# Side-chain substitutions in a minibinder against a TIGR02391 family protein

The target was a TIGR02391 family protein from Antarcticimicrobium sediminis, possibly a single domain of it. Its site was largely helical, with nonpolar patches bordered by acidic and basic side chains.

Target sequence: MARRLNKDLLHPAIAEKVWLAFVRGDFAEAVFTAMCTVEVAVREAGGLAQKQVGTKLMQAAFGQGGPLRDPEANAAEQDRLMHLFIGAMGSYKNPYSHRNVALEDAGEATEIVTLARHLLRIVDARRPALQERQTDEA

Starting binder, 66 residues: QNEAERRDRARKFLEALKTALESLIAEGEEDQKKPPRKGGSRSPADAEELIALRRLLRRVERKLAQ

Computed backbone of the complex, before any changes:
């Protein structure tokens, strides 16, 4: 049986929409919604243009000189981080993702949505307004 | 025509994702060895997150093996 999605694993930015899609059995929509939310969060946190999308957006945000790159971390770690966002977007949020992502079950959707949650937590940690939200949640 | 190109791009992204997941999981396992953070939050969700990411990695590996 597919692993049930734990709502507490969801990031606040996606919790209700993804949960509702999951409950309806719309697993591809849940995955797509979660990854679109990551894309928007990266663009907003990095102050990047609305026209920047997909894997190119991730490269701009986390690559050399990018606004979400951590200059205090070593370059290899930052490159691996950039590739995590690129791989996730390319695998689960390209123009044909929901057709090419023929999800096997709810467990796969849970796994992918959990990855999206991790990505959003990274974005939150690098966003200037995050301190205020974390204080409210604590 | 474009279907073959889409499958090739999808496979390349999955290969990249596999490598990135391996690194992410390794970092998470190292973090699990440390004492819980004071002043920050550590929740059971971090442990469940690693379990889900390991399962995702195995799923990605299976798709690449097809």
């Amino acid at each position: 049986m597919a692993r049930r999605l734990n709502k507490d694993l969801l990031h606040p930015a996606i919790a209700e929409k993804v949960w509702l899609a999951f409950v309806r059995g719309d697993f591809a929509e849940a995955v797509f919604t979660a990854m679109c939310t990551v894309e928007v969060a990266v663009r907003e946190a990095g102050g990047l243009a609305q026209k920047q999308v997909g894997t190119k957006l991730m490269q701009a945000a986390f690559g050399q000189g990018g606004p979400l790159r951590d200059p205090e971390a070593n370059a290899a770690e930052q490159d691996r981080l950039m590739h995590l966002f690129i791989g996730a977007m390319g695998s689960y949020k390209n123009p044909y993702s929901h057709r090419n992502v023929a999800l096997e079950d709810a467990g796969e959707a849970t796994e992918i949505v959990t990855l999206a949650r991790h990505l959003l937590r990274i974005v939150d940690a690098r966003r200037p307004a995050l301190q205020e939200r974390q204080t409210d949640e604590a | 025509q474009n279907e073959a190109e889409r499958r090739d791009r999808a496979r390349k992204f999955l290969e990249a994702l596999k490598t990135a997941l391996e690194s992410l999981i390794a970092e998470g396992e190292e973090d699990q060895k440390k004492p819980p953070r004071k002043g920050g939050s550590r929740s059971p969700a971090d442990a469940e997150e690693l379990i889900a990411l390991r399962r995702l990695l195995r799923r990605v590996e299976r798709k690449l093996a097809q």

The binder's first helix lay against target L84, G87 and Y92, and its second ran along target E111, T114, L115 and H118. All structures were computed, and every binding outcome was a prediction drawn from them, not a measurement. Each variant was built from and compared with the working design, the best so far.

## E to F at position 49

This variant was predicted to bind far less strongly than the working design. Binder E49, in the second helix, had formed salt bridges with target R117 and R121, hydrogen-bonded to H118 and packed against T114. Phenylalanine cannot pair with those charges, and no reliable pose emerged.

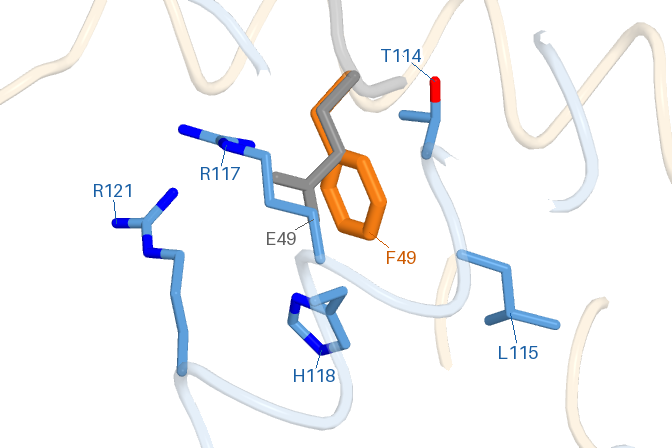
E to F at position 49 near target R117, H118 and R121, with the old side chain gray, the new one orange and target residues blue. Each close-up shows one of several predicted models, with close polar atoms joined by dashes; the text counts only contacts that most of the models share.

## E to L at position 48 and R to Y at position 59

Modelled binding deteriorated sharply, and the binder's placement became uncertain. In the second helix, E48 had hydrogen-bonded to target N6, while R59 had paired with target E104, D105 and E111. Either loss of charge could have been responsible.

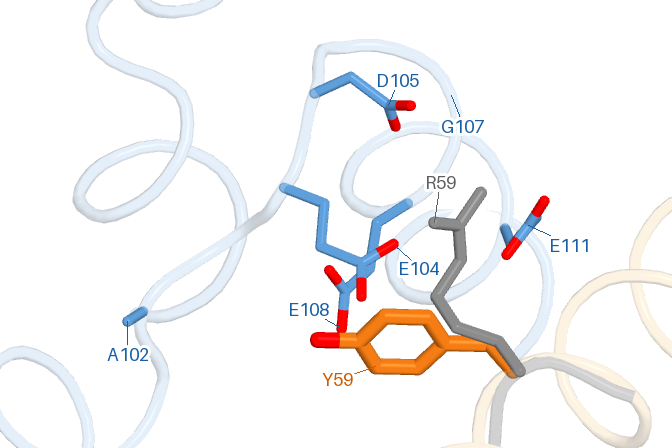
R to Y at position 59, overlaid on the earlier pose, near target E104, D105 and E111.

## F to N at position 13

The substitution was expected to leave binding about unchanged and was not kept. Binder F13, in the first helix, had packed against target T55, I86 and G90. Asparagine still touched G90 and hydrogen-bonded to its backbone, while binder R59 gained a salt bridge to target E108. These polar contacts may have offset the lost ring.

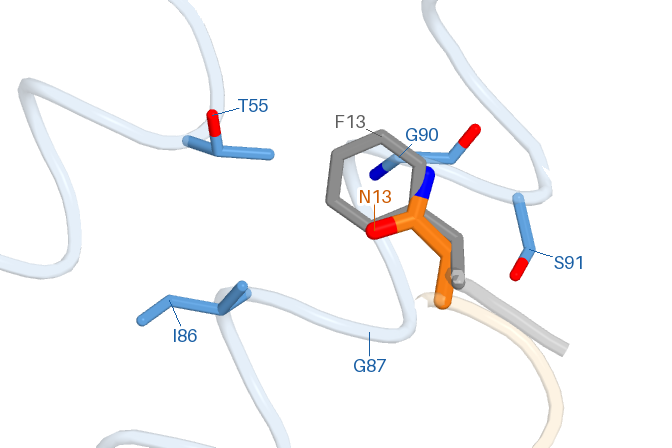
F to N at position 13 beside target T55, I86 and G90.

## E to S at position 49

Predicted affinity fell steeply. Serine hydrogen-bonded to target R117 but lost the salt bridges and the contact with H118. A short, neutral side chain apparently could not replace glutamate in this design.

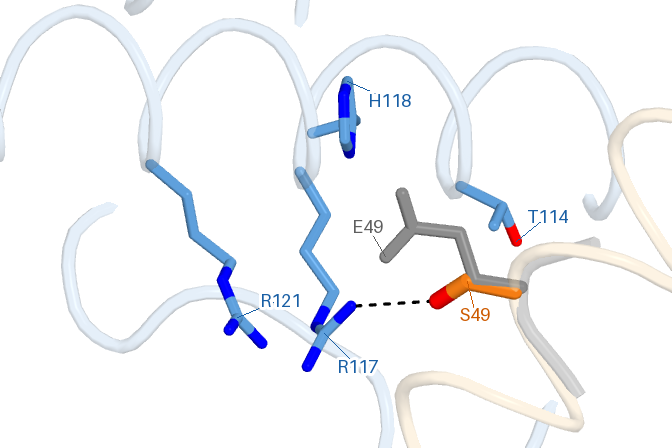
E to S at position 49 facing target R117, H118 and R121.

## A to W at position 20

The model suggested much weaker binding and could not place the binder with confidence. Binder A20, in the first helix, had rested against target L84, probably too closely to accommodate an indole ring.

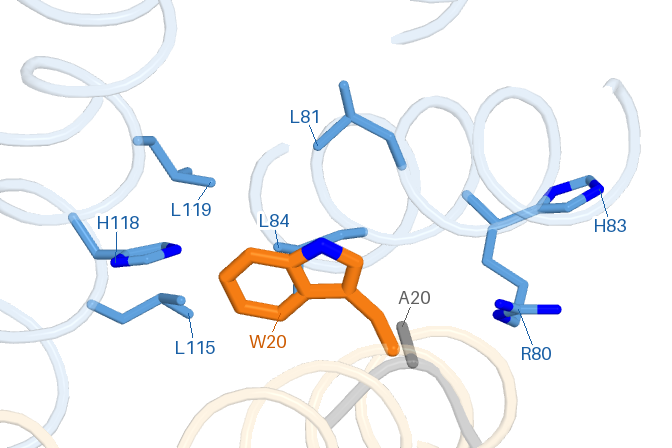
A to W at position 20, overlaid on the earlier pose, near target H83 and L84.

## E to R at position 49

Computed binding worsened greatly, with no dependable pose. The substitution replaced the acidic partner of target R117 and R121 with a positive charge, which they would presumably repel.

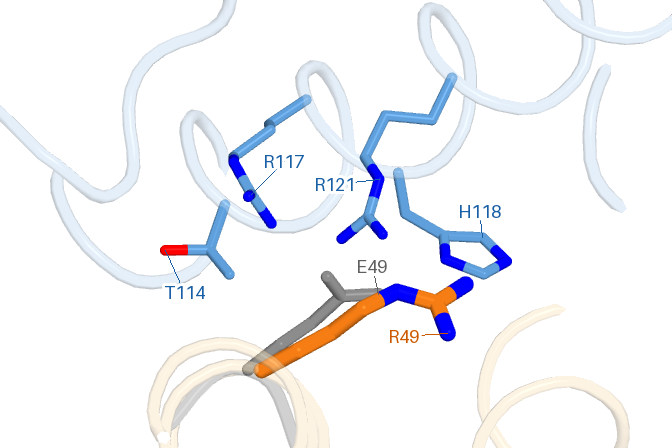
R replacing E at position 49, overlaid on the earlier pose, near target R117 and R121.

## A to T at position 20 and L to R at position 56

Together these were predicted to weaken binding severely, leaving the complex unresolved. Threonine added a polar branch where alanine had met target L84. Arginine put a charge where binder L56, in the second helix, had packed against target E111, I112 and L115. Their effects could not be separated.

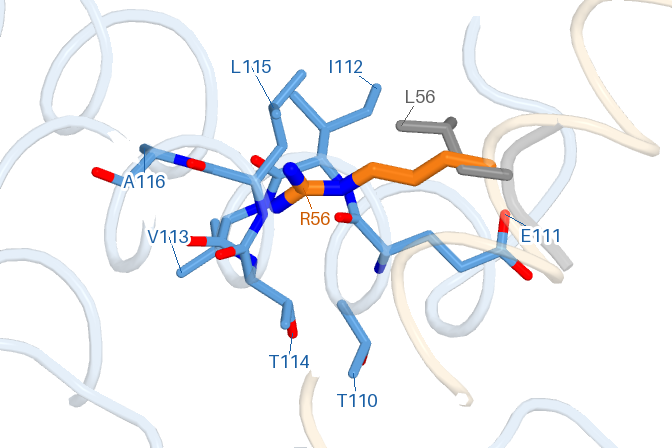
L to R at position 56, overlaid on the earlier pose, near target E111, I112 and L115.

## F to V at position 13 and L to M at position 24

Expected affinity dropped markedly, and no convincing pose remained. Valine removed the ring beside target G90, and methionine replaced a first-helix leucine that had touched target L84 and H118. Since asparagine had been tolerated at position 13, losing the ring seemed an insufficient explanation, but neither substitution was tested alone.

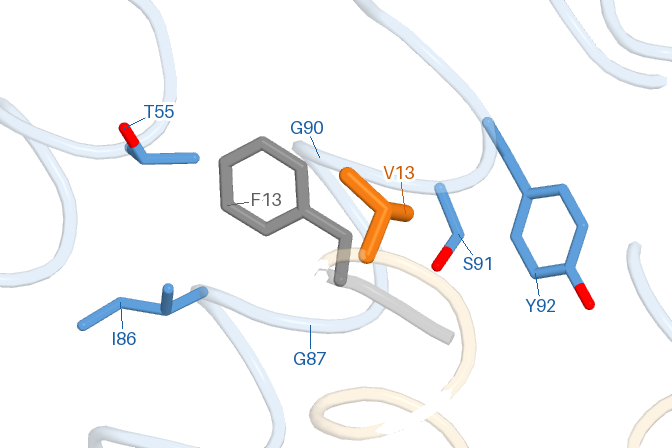
F to V at position 13, overlaid on the earlier pose, near target T55, I86 and G90.

## L to I at position 56

This variant appeared in the model to bind far more weakly. Isoleucine kept contact with target E111 and L115 but lost I112. The pose shifted, and binder E49 lost its salt bridge to target R117 and hydrogen bond to H118. Branching nearer the backbone may have unseated the helix.

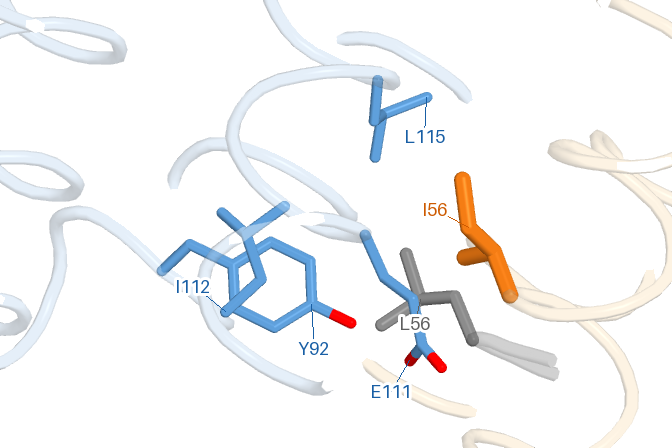
L to I at position 56 beside target E111, I112 and L115.

## A to D at position 20

Predicted binding suffered badly, and the binder found no well-defined position. Aspartate would press a charge against nonpolar target L84. With the tryptophan result, this suggested that the position needed a small, nonpolar residue.

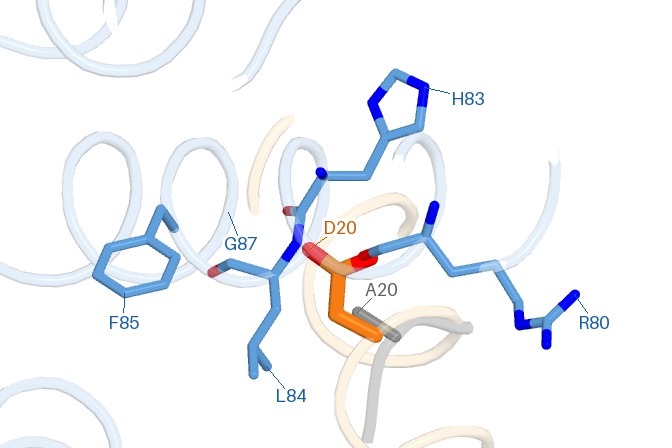
A to D at position 20, overlaid on the earlier pose, near target H83 and L84.

## A to H at position 16 and L to F at position 53

The pair was predicted to strengthen binding and became the working design. In the first helix, A16 had made no steady contact, whereas histidine packed against target H83. In the second, L53 had touched target L115, and phenylalanine also reached T114 and H118. Binder E49 lost its hydrogen bond to H118. The larger rings probably filled spare room, although neither could be credited alone.

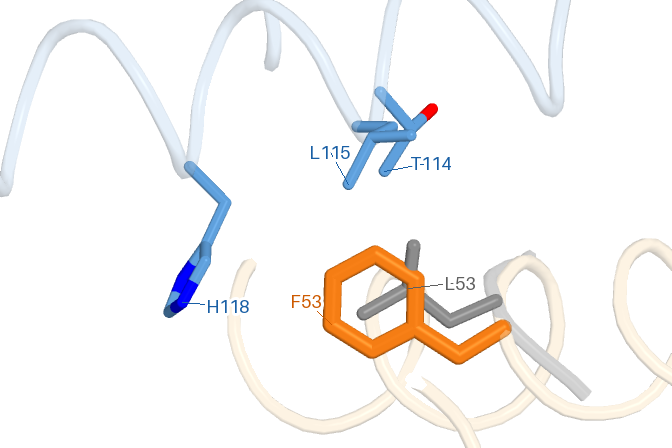
L to F at position 53 against target T114, L115 and H118.

## L to S at position 56

Computed affinity declined drastically, with no trustworthy pose. Leucine had packed against target E111 and L115, and small, polar serine probably left that surface uncovered. Like isoleucine, it did not seem to reproduce leucine's fit.

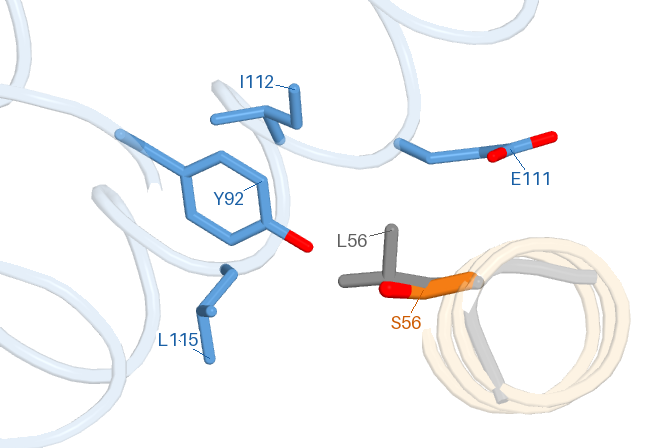
L to S at position 56, overlaid on the earlier pose, near target E111 and L115.

## A to S at position 52

This variant was modelled to bind about as strongly as the working design and was not adopted. Alanine, in the second helix, had touched target E111 and T114, and serine retained only T114. Binder F53 and R59 also lost a little packing, apparently at little cost.

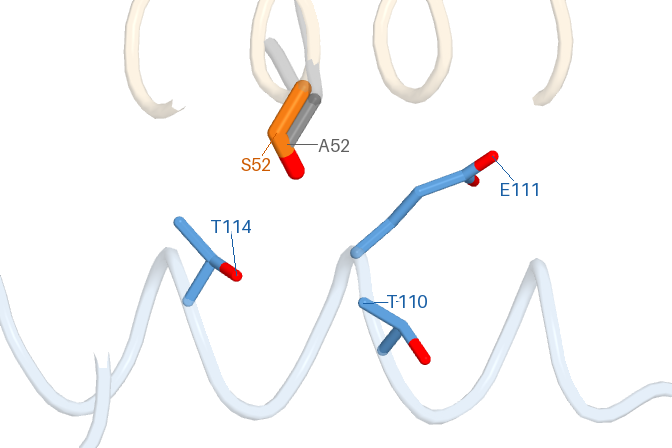
A to S at position 52 beside target E111 and T114.

## S to P at position 43

Predicted binding improved, and the substitution joined the working design. Binder S43, in the loop between the helices, had lacked a steady contact. Proline packed against target R121 and I122, offering a nonpolar ring and perhaps stiffening the loop. Binder H16 also gained hydrogen bonds to target H83, while F13 and F53 lost contact with target I86 and T114, respectively.

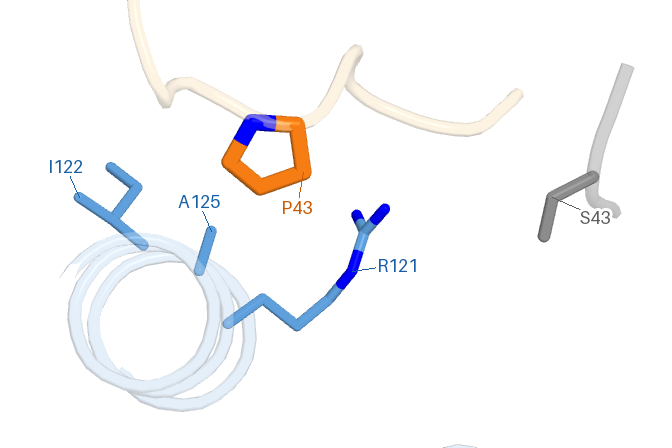
S to P at position 43, with the old binder overlaid on the new pose, beside target R121, I122 and A125.

## P to A at position 44 and E to S at position 49

The computed effect on binding was negligible, and the pair was not retained. In the loop, alanine preserved proline's backbone hydrogen bond to target R121. Serine gave up the salt bridges and only grazed target T114 and R117, a substitution that had earlier been very costly. Contacts added by binder H16, F53 and P43 may have reduced dependence on E49, although a contribution from A44 could not be excluded.

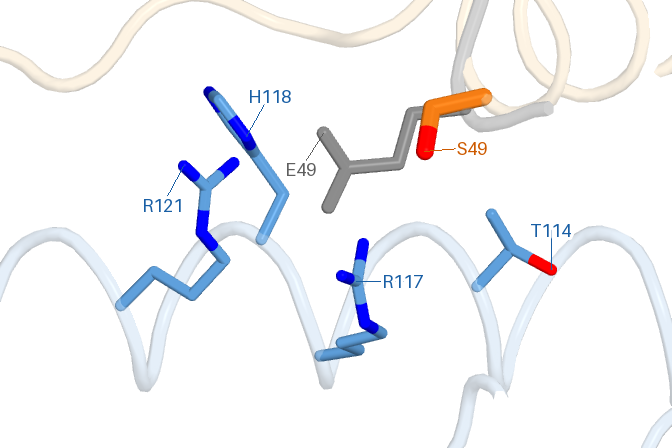
E to S at position 49 near target T114, R117 and R121.

## A to I at position 45

Expected affinity held about level, so the working design stood. This loop alanine had brushed target H118 and R121, and isoleucine packed against H118. Binder F53 regained target T114, but L56 lost target Y92, so the changes may have cancelled out.

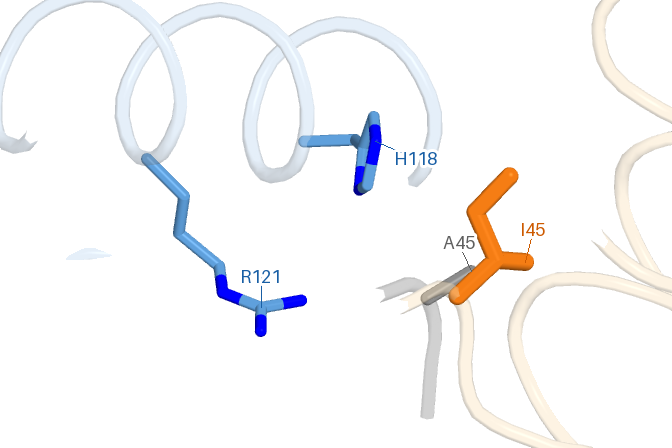
A to I at position 45 beside target H118 and R121.

## The final design and the target's preferences

The best design carried A to H at position 16, S to P at position 43 and L to F at position 53. It had a confidently modelled interface and was predicted to bind far more strongly than the starting binder.

Final sequence: QNEAERRDRARKFLEHLKTALESLIAEGEEDQKKPPRKGGSRPPADAEELIAFRRLLRRVERKLAQ

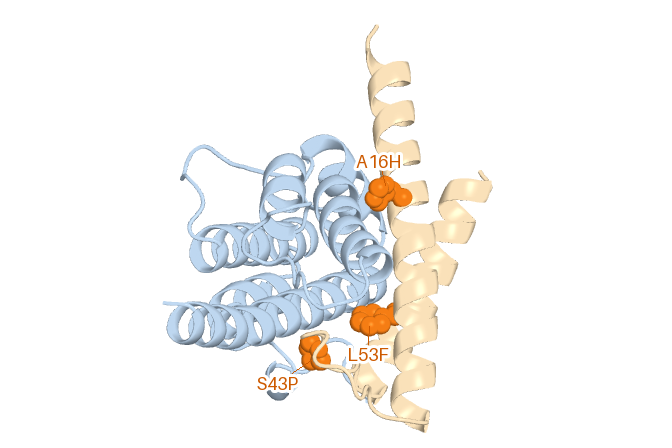
The final complex, with the target pale blue, the binder pale orange and side chains that differ from the start as orange spheres.

The predictions favored a closely fitted nonpolar core, with binder alanine at position 20 against target L84 and leucine at 56 against target L115. They rewarded rings at previously underused positions: proline at 43 against target R121 and I122, and, as a pair, histidine at 16 against target H83 and phenylalanine at 53 against L115 and H118.

Complementary charges surrounded this core. Glutamate at binder position 49 suited target R117 and R121, although it was dispensable in a later variant. Binder E27 paired with target R80, and R59 and K63 met the acidic patch around target E108, though none of these was tested alone.

Asparagine at binder position 13, isoleucine at 45 and serine at 52 were tolerated without predicted gain. The predictions argued against bulk or charge at 20, aromatic or basic residues at 49, and replacing leucine at 56, even with isoleucine.